Researcher: The surface this antibody Fv covers is a stretch of strands, their neighbouring loops and the end of a helix, on a DUF1905 domain-containing protein from Erysipelotrichales.

Target sequence: MIYTFTENLYRQGNRYFIRIPFNVWETCNQKGMLPVRVTVEDTVFECKLISKGAGTYFIPVSKAVVQQLNSEVSYLFRLKSSVN

Starting heavy chain (HC) and light chain (LC): VH: QVQLTESGPGLVAPSQSLSITCTVSGFSLSRYNVHWVRQPPGKGLEWLVVIHRGGTANYNSALKSRLSISKDNSKSQVFLKMNSLQTDDTAMYYCARVQRHHYWGQGTTLTVSS VL: DIELTQSPATLSVTPGDSVSLSCRASQSVGDNLHWYQQKSHESPRLLIKYMSILESGIPSRFSGSGSGTDFTLSINSVETEDFGMYFCQQIGIKSHTFGGGTKLEIK

The two are predicted to dock like this:
């Protein structure tokens, strides 16, 4: 399944994150460690989501990926879950 | 208005090096990526390289040993270099921006011939 | 690297016919598949992005569908302006491969 949403890139120190704006347990029927593929326009990367509990998840974004993204506006994220 | 314009030498002898410039207007190279794509006469499109806003690049693996890309943000120019040219490098060369909206240049023809 | 195979190589049709063009990937690309039109002596024009999303300004007679490896571009009631080349492109982590193209020509 592919999930589409618009969110901002958040910076904390030298780390970058995107909050997933829905409850991943409820929407994706998926729990625990979640490997995903993320697409933003011409940029594609893979990561494991960061859980904050209760179905709240964040996308960790590397500095290398940040240097590919247009950083001034909200991004349209295309998230591919490992769940069919 | 967003525009990309390719310029190059037109005709080059085999074994020489190519340098093609993409000049952009209407956007900043510090904020957008630029792709190069070529098309041999009567044939399909071949993706060559992307240079990212931050200056890193990803290359077509089959051509990586002969390609290099750089840019000058202040001049709004992207530079494509290809070494060891052969006749099958004859093609139309395009630059493109494909973030937000897709914009393509008109292309510049390179002929590799003795 | 991911290969994209387009078929058929040439489609000969009469204006008013409906057609389907195929693009197959050597491995799954999810929905990271774009379709382009290229008319003679022109730059490529984006038609469909992410398998099925119609680009702004493209006529609704164009549509896209598929799965992670098998993709179809459909043209409902071909118009004379639609003749030309059609390319699929996958968007990957390090590369952005094109298919070999399908020529749509008048019968």
């Amino acid at each position: 399944m592919i999930y589409t949403f618009t969110e901002n890139l958040y910076r904390q120190g030298n780390r970058y994150f995107i909050r997933i704006p829905f409850n991943v347990w409820e929407t994706c029927n998926q729990k625990g460690m979640l490997p995903v593929r993320v697409t933003v326009e011409d940029t594609v990367f893979e990561c494991k989501l960061i859980s904050k509990g209760a179905g709240t998840y964040f996308i960790p974004v590397s500095k290398a990926v940040v240097q590919q993204l247009n950083s001034e506006v909200s991004y349209l994220f295309r998230l591919k879950s490992s769940v069919n | 208005q967003v525009q990309l314009t390719e310029s190059g030498p037109g005709l080059v002898a085999p074994s020489q090096s190519l340098s093609i410039t993409c000049t952009v207007s209407g956007f900043s190279l510090s904020r957008y990526n630029v792709h190069w794509v070529r098309q041999p006469p009567g044939k399909g499109l071949e993706w060559l390289v992307v240079i990212h806003r931050g200056g890193t690049a990803n290359y077509n693996s089959a051509l990586k040993s002969r390609l290099s890309i750089s840019k000058d943000n202040s001049k709004s120019q992207v530079f494509l270099k290809m070494n060891s040219l052969q006749t099958d490098d004859t093609a139309m060369y395009y630059c493109a921006r494909v973030q937000r909206h897709h914009y393509w240049g008109q292309g510049t023809t390179l002929t590799v011939s003795s | 690297d991911i290969e994209l195979t387009q078929s058929p190589a040439t489609l000969s049709v009469t204006p008013g016919d409906s057609v389907s063009l195929s693009c197959r990937a050597s491995q799954s690309v999810g929905d990271n598949l774009h379709w382009y039109q290229q008319k003679s002596h022109e730059s490529p024009r984006l038609l469909i992005k992410y398998m099925s999303i119609l680009e702004s300004g493209i006529p609704s007679r164009f549509s896209g569908s598929g799965s992670g490896t098998d993709f179809t571009l459909s043209i409902n009631s071909v118009e004379t302006e639609d003749f030309g080349m059609y390319f699929c492109q996958q968007i990957g982590i390090k590369s952005h491969t094109f298919g070999g193209g399908t020529k749509l020509e008048i019968k």

Modeller: Numbering runs sequentially along each chain. All structures and binding outcomes here are computed, and none has been measured. Each trial is compared with the current lead, initially the starting design.

Researcher: HC Tyr32, in CDR-H1, rests against the target's Asn70. Hypothetically, would Y32S make binding worse or better?

Modeller: Worse, by prediction. Serine makes no lasting target contact, and HC Gln99 loses its hydrogen bond to the backbone of target Gln68. The ring may help support the surrounding binder loops.

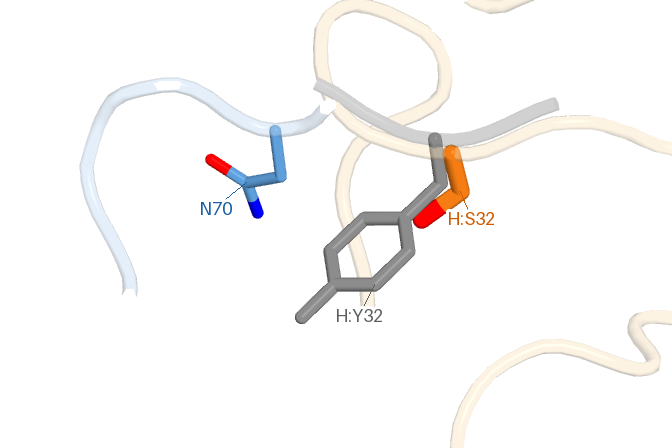
HC Y32S beside target Asn70, with the old side chain gray, the new one orange and target residues blue. These views use one predicted model apiece and draw its polar contacts as dashes; the discussion ignores those that don't recur across predictions.

Researcher: Next door, HC Asn33 hydrogen-bonds to the target's Asp42 and Gln68 backbone. Should N33D be avoided?

Modeller: Yes, predicted binding drops sharply, and no reliable bound arrangement emerges. Aspartate probably fails because it cannot donate hydrogen bonds and brings negative charge up to Asp42.

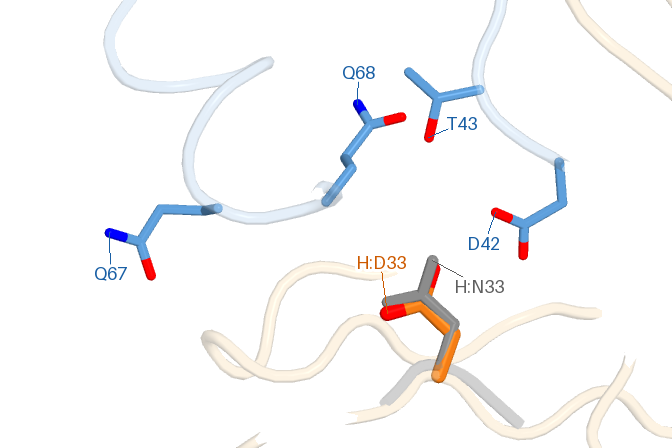
HC N33D overlaid on the earlier design's pose, near target Asp42 and Gln68.

Researcher: LC Asp31, in CDR-L1, touches the target's Ile2 and forms a salt bridge with its Arg78. Does D31R improve binding?

Modeller: No, it is predicted to bind far worse, with no dependable placement on the target. A long, positive side chain is likely repelled by Arg78.

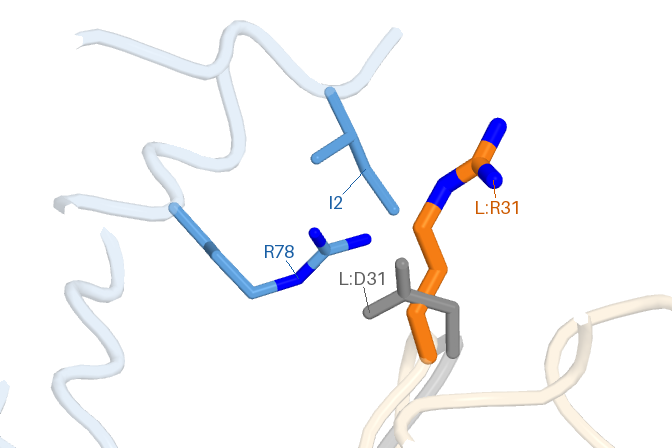
LC D31R overlaid on the earlier design's pose, near target Ile2 and Arg78.

Researcher: HC His52, in CDR-H2, lies against target Gln68, and LC Ile93, in CDR-L3, against target Val44 and Glu46. Would HC H52S/LC I93L help or hurt?

Modeller: It hurts predicted binding badly, leaving the complex uncertain. Serine removes a ring and leucine shifts the branching, so either could spoil the fit, but this trial cannot separate them.

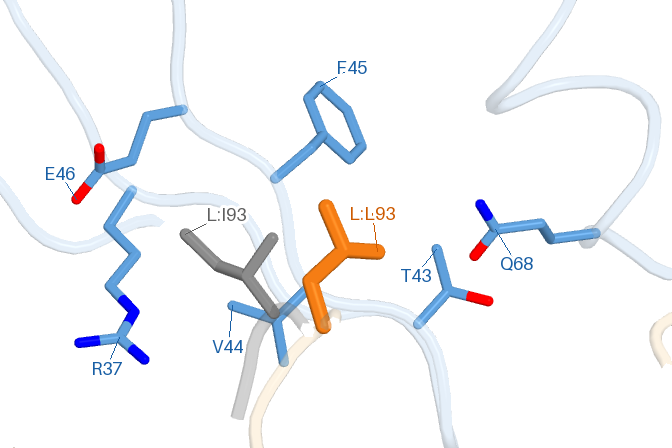
LC I93L overlaid on the earlier design's pose, near target Val44 and Glu46.

Researcher: HC Arg31, in CDR-H1, has a salt bridge to target Glu72, while LC Gly30, in CDR-L1, only grazes target Lys80. Should HC R31Q/LC G30W be avoided?

Modeller: No, the pair boosts predicted binding and becomes the current lead. HC Gln31 gives up the salt bridge, and its backbone hydrogen-bonds to target Asn70. LC Trp30 spreads over the target's Arg37, Arg78, Lys80 and Ser81. An aromatic ring suits those long basic side chains, which could explain the gain, though neither replacement is tested alone.

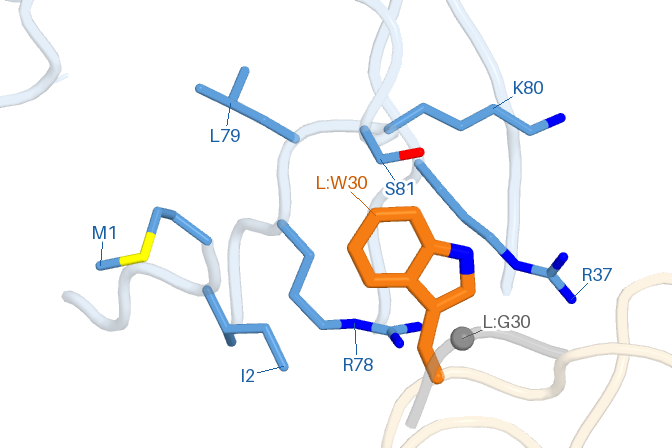
LC G30W with target Arg37, Arg78, Lys80 and Ser81.

Researcher: Back to HC Asn33, with its hydrogen bonds to target Asp42 and Gln68. Does N33L make binding stronger?

Modeller: No, modelled binding is much weaker. Leucine leans on Gln68 but cannot make those bonds. HC His35 and Val98 lose Asp42, which bonds to LC His34 and Tyr50 instead, and HC Gly54 loses its backbone bond to target Gln67. Since aspartate also fares badly, the site seems to need a neutral hydrogen-bond donor.

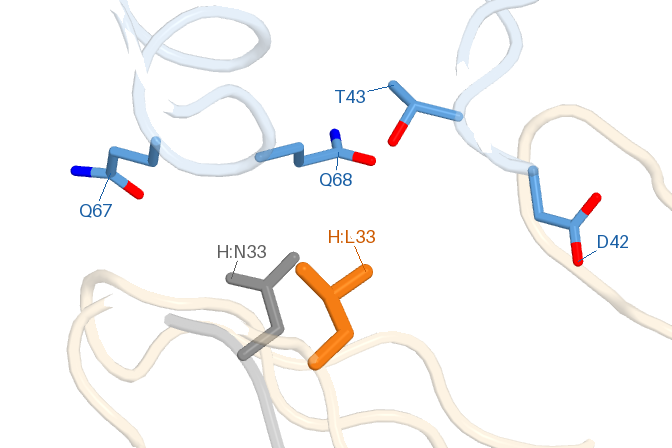
HC N33L with target Asp42, Gln67 and Gln68.

Researcher: HC Thr56, in CDR-H2, has no consistent target contact. Would T56S be better or worse?

Modeller: Neither, in the predictions, so the current lead stays. Serine also makes no lasting contact, and the missing methyl group apparently matters little.

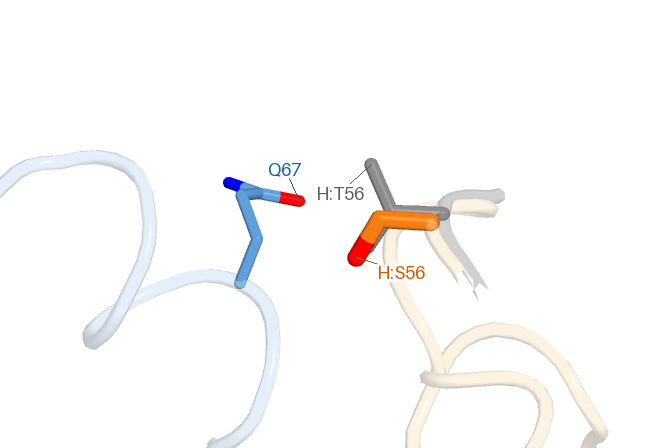
HC T56S near target Gln67.

Researcher: LC Gly92, in CDR-L3, just brushes the target's Arg37 and Val44. Is G92P one to avoid?

Modeller: Yes, expected binding falls steeply, and no trustworthy pose is found. Proline restricts the backbone and may distort the loop carrying LC Ile91 and Ile93, which both touch the target.

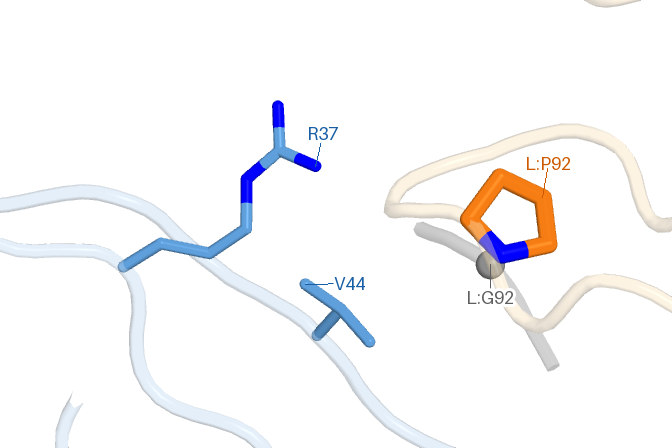
LC G92P overlaid on the earlier design's pose, near target Arg37 and Val44.

Researcher: LC Asn32, in CDR-L1, sits against target Thr39 and hydrogen-bonds to it. Does N32D improve binding?

Modeller: Yes, predicted binding goes up, and this becomes the current lead. Aspartate keeps the Thr39 contacts and adds salt bridges to target Arg37 and Lys80. The LC Ile91 backbone also gains a hydrogen bond to Arg37. The likely advantage is a charge that complements this basic patch, with almost no change of shape.

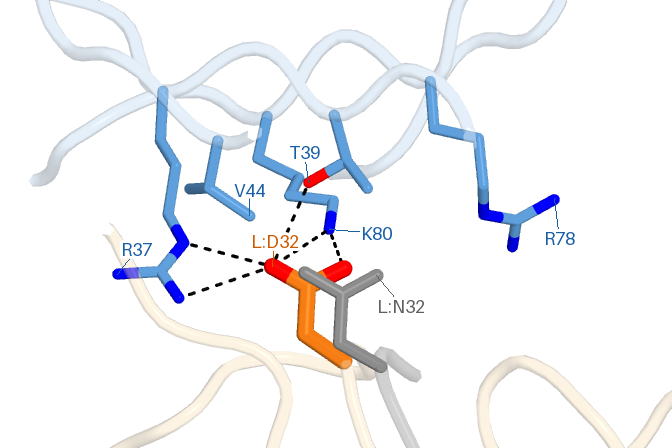
LC N32D with target Arg37, Thr39 and Lys80.

Researcher: HC Arg53, in CDR-H2, hydrogen-bonds to the backbone of target Val66 and Leu69 and touches Gln67 and Asn70. LC Gly92 still skims target Arg37 and Val44. Would HC R53I/LC G92F be worse or better?

Modeller: Worse, as computed. HC Ile53 lies along the target's Gln68, Leu69 and Asn70, with a backbone bond to Gln67. LC Phe92 rests on Arg37 and bonds to it through its own backbone. However, arginine's hydrogen bonds go, HC Tyr32 leaves target Asn70, and HC Arg100 loses a salt bridge to target Glu72. The contacts do not reveal which replacement is responsible.

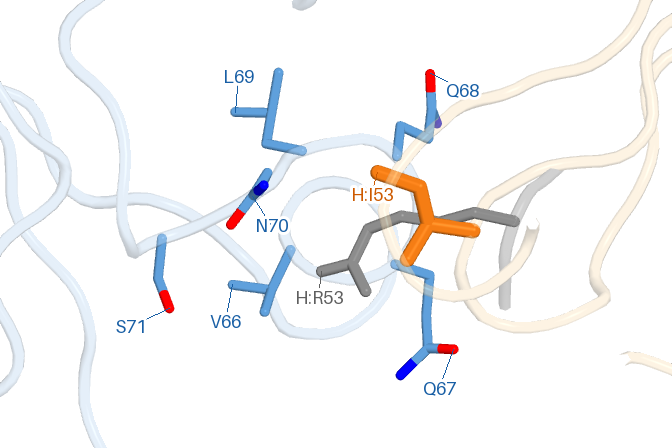
HC R53I with target Val66, Gln67, Gln68, Leu69 and Asn70.

Researcher: HC Ser30, in CDR-H1, makes no regular contact with the target. Should S30V be avoided?

Modeller: Not necessarily; it is predicted to be neutral, and is not kept. Valine does not engage the target either. HC Tyr32 slips off target Asn70 and HC Arg100 off target Glu72, which suggests those contacts are dispensable.

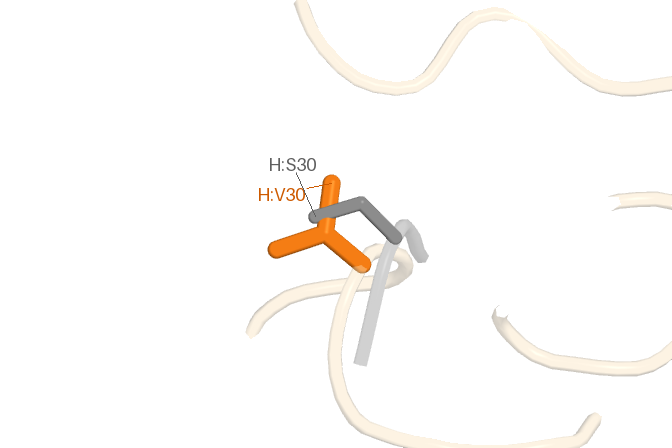
HC S30V, with no target residue near enough to be drawn.

Researcher: LC Asp32 now pairs with target Arg37 and Lys80 and bonds to Thr39. Does D32R strengthen binding?

Modeller: No, predicted binding is far weaker. Arginine touches the target's Thr39 and Val44 but puts positive charge beside Arg37. Its predecessor's salt bridges vanish, as does the one from LC Asp31 to Lys80. Charge probably explains the order here: aspartate is favored over asparagine, and arginine strongly disfavored.

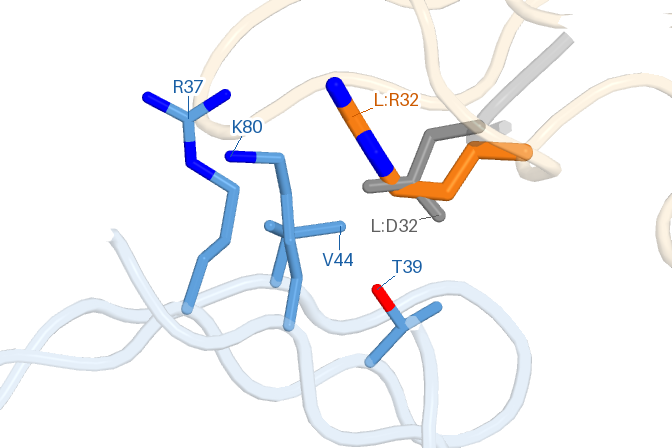
LC D32R with target Arg37, Thr39, Val44 and Lys80.

Researcher: In the current lead, LC Asp31 touches target Ile2 and forms salt bridges with Arg78 and Lys80. Would D31G help or hurt?

Modeller: Neither; modelled binding is about the same, so aspartate stays. Glycine loses the salt bridges and hardly reaches Ile2 or Arg78. Those bridges seem optional, at least with LC Asp32 alongside, so arginine's earlier cost here probably reflects its own charge or bulk.

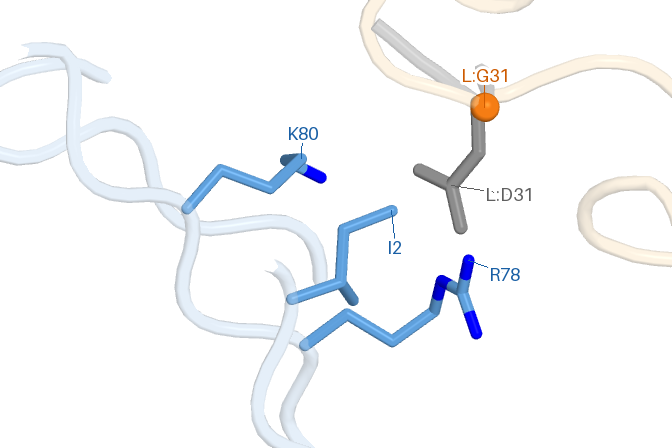
LC D31G with target Ile2, Arg78 and Lys80.

Researcher: HC Asn33 still bonds to target Asp42 and Gln68, and LC Val29, in CDR-L1, only glances off target Arg37. Should HC N33D/LC V29Y be avoided?

Modeller: Yes, predicted binding drops a long way. HC Asp33 makes only faint contact with target Thr43 and Gln68, and HC His35 loses its bond to Asp42. LC Tyr29 gets no more purchase on Arg37 than valine. N33D is the likelier cause, given its earlier result alone, though tyrosine may contribute.

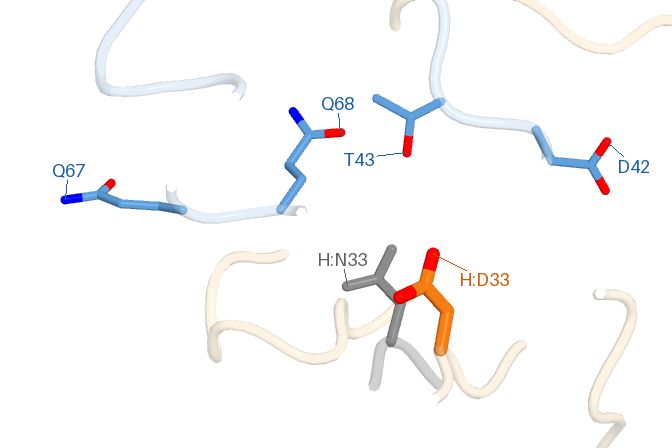
HC N33D with target Asp42, Thr43 and Gln68.

Researcher: Keeping to LC Val29 and its faint contact with target Arg37, does V29F alone improve binding?

Modeller: No, expected binding stays about the same, and the current lead stands. Phenylalanine also scarcely meets Arg37. LC Trp30 picks up target Ile2, while LC Ile91 loses its bond to Arg37. The extra bulk seems poorly placed to reach the target.

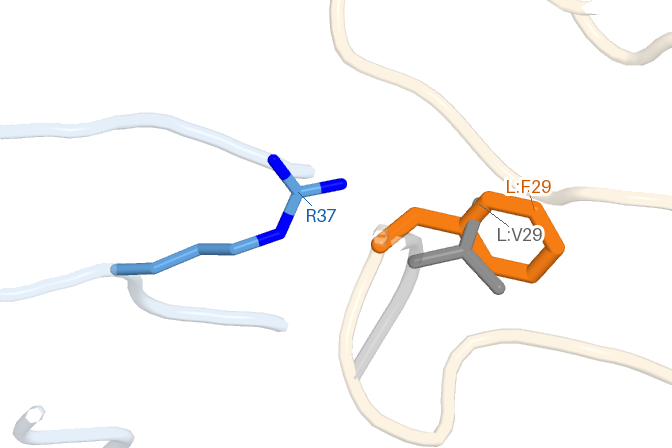
LC V29F near target Arg37.

Researcher: HC Arg53 retains its bonds to the backbone of target Val66 and Leu69, and its contacts with Gln67 and Asn70. Would R53L be worse or better?

Modeller: Better, by prediction, and it is kept. Leucine fits against the target's Gln67, Gln68, Leu69 and Asn70, where the helix runs into a loop. HC Thr56 now reaches Gln67, and LC Ile91 reaches target Val44. Close packing appears to outweigh arginine's hydrogen bonds. Isoleucine's earlier result could reflect its different branching or the accompanying LC G92F.

HC Tyr32 also loses Asn70, and HC Gln99 its bond to Gln68, so those same losses do not by themselves explain the Y32S result.

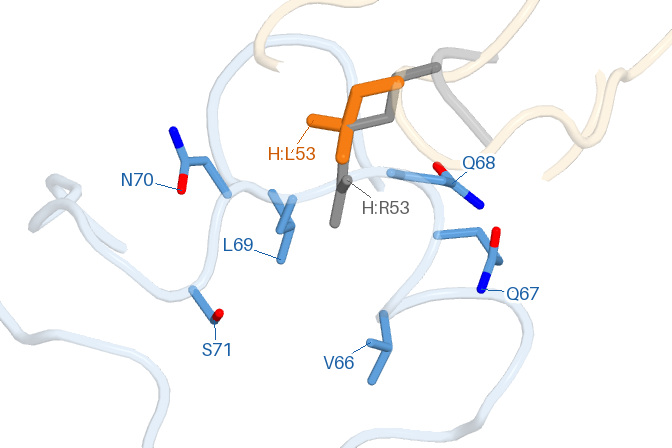
HC R53L with target Gln67, Gln68, Leu69 and Asn70.

Researcher: Which design is best overall?

Modeller: The one carrying HC R31Q/R53L and LC G30W/N32D. It has a confidently modelled interface and is predicted to bind far better than the starting design.

Final sequences: VH: QVQLTESGPGLVAPSQSLSITCTVSGFSLSQYNVHWVRQPPGKGLEWLVVIHLGGTANYNSALKSRLSISKDNSKSQVFLKMNSLQTDDTAMYYCARVQRHHYWGQGTTLTVSS VL: DIELTQSPATLSVTPGDSVSLSCRASQSVWDDLHWYQQKSHESPRLLIKYMSILESGIPSRFSGSGSGTDFTLSINSVETEDFGMYFCQQIGIKSHTFGGGTKLEIK

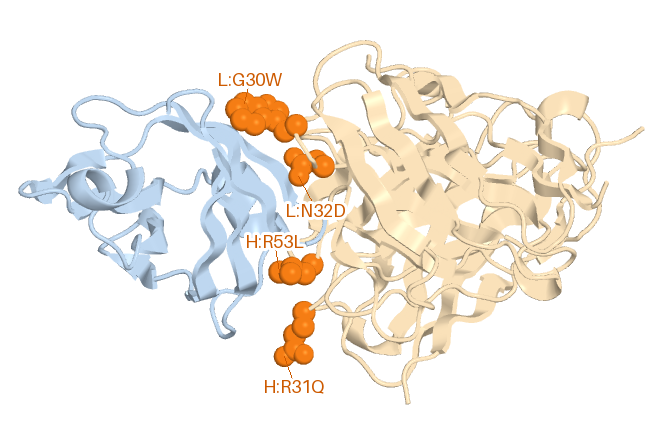
The whole final complex, with the target pale blue, the binder pale orange and side chains that differ from the start as orange spheres.

Researcher: What does this target want from a binder?

Modeller: Around the target's Asp42 and Gln68, the predictions favor neutral hydrogen-bond donors, above all HC Asn33, with HC His35 also bonding to Asp42. CDR-H3 and LC Tyr50 hold the neighbouring target Glu41. Against the target's Gln67 to Asn70, they favor leucine at HC 53.

On the basic patch of target Arg37, Arg78 and Lys80, they favor aspartate at LC 32. They also favor tryptophan at LC 30, though only as tested with HC Gln31. LC 31 accepts aspartate or glycine, and HC 30, HC 56 and LC 29 tolerate the single replacements tried.

They disfavor aspartate or leucine at HC 33, serine at HC 32, arginine at LC 31 or 32, and proline at LC 92. HC His52 and LC Ile93 are safest retained, since replacing them together sharply lowers predicted binding.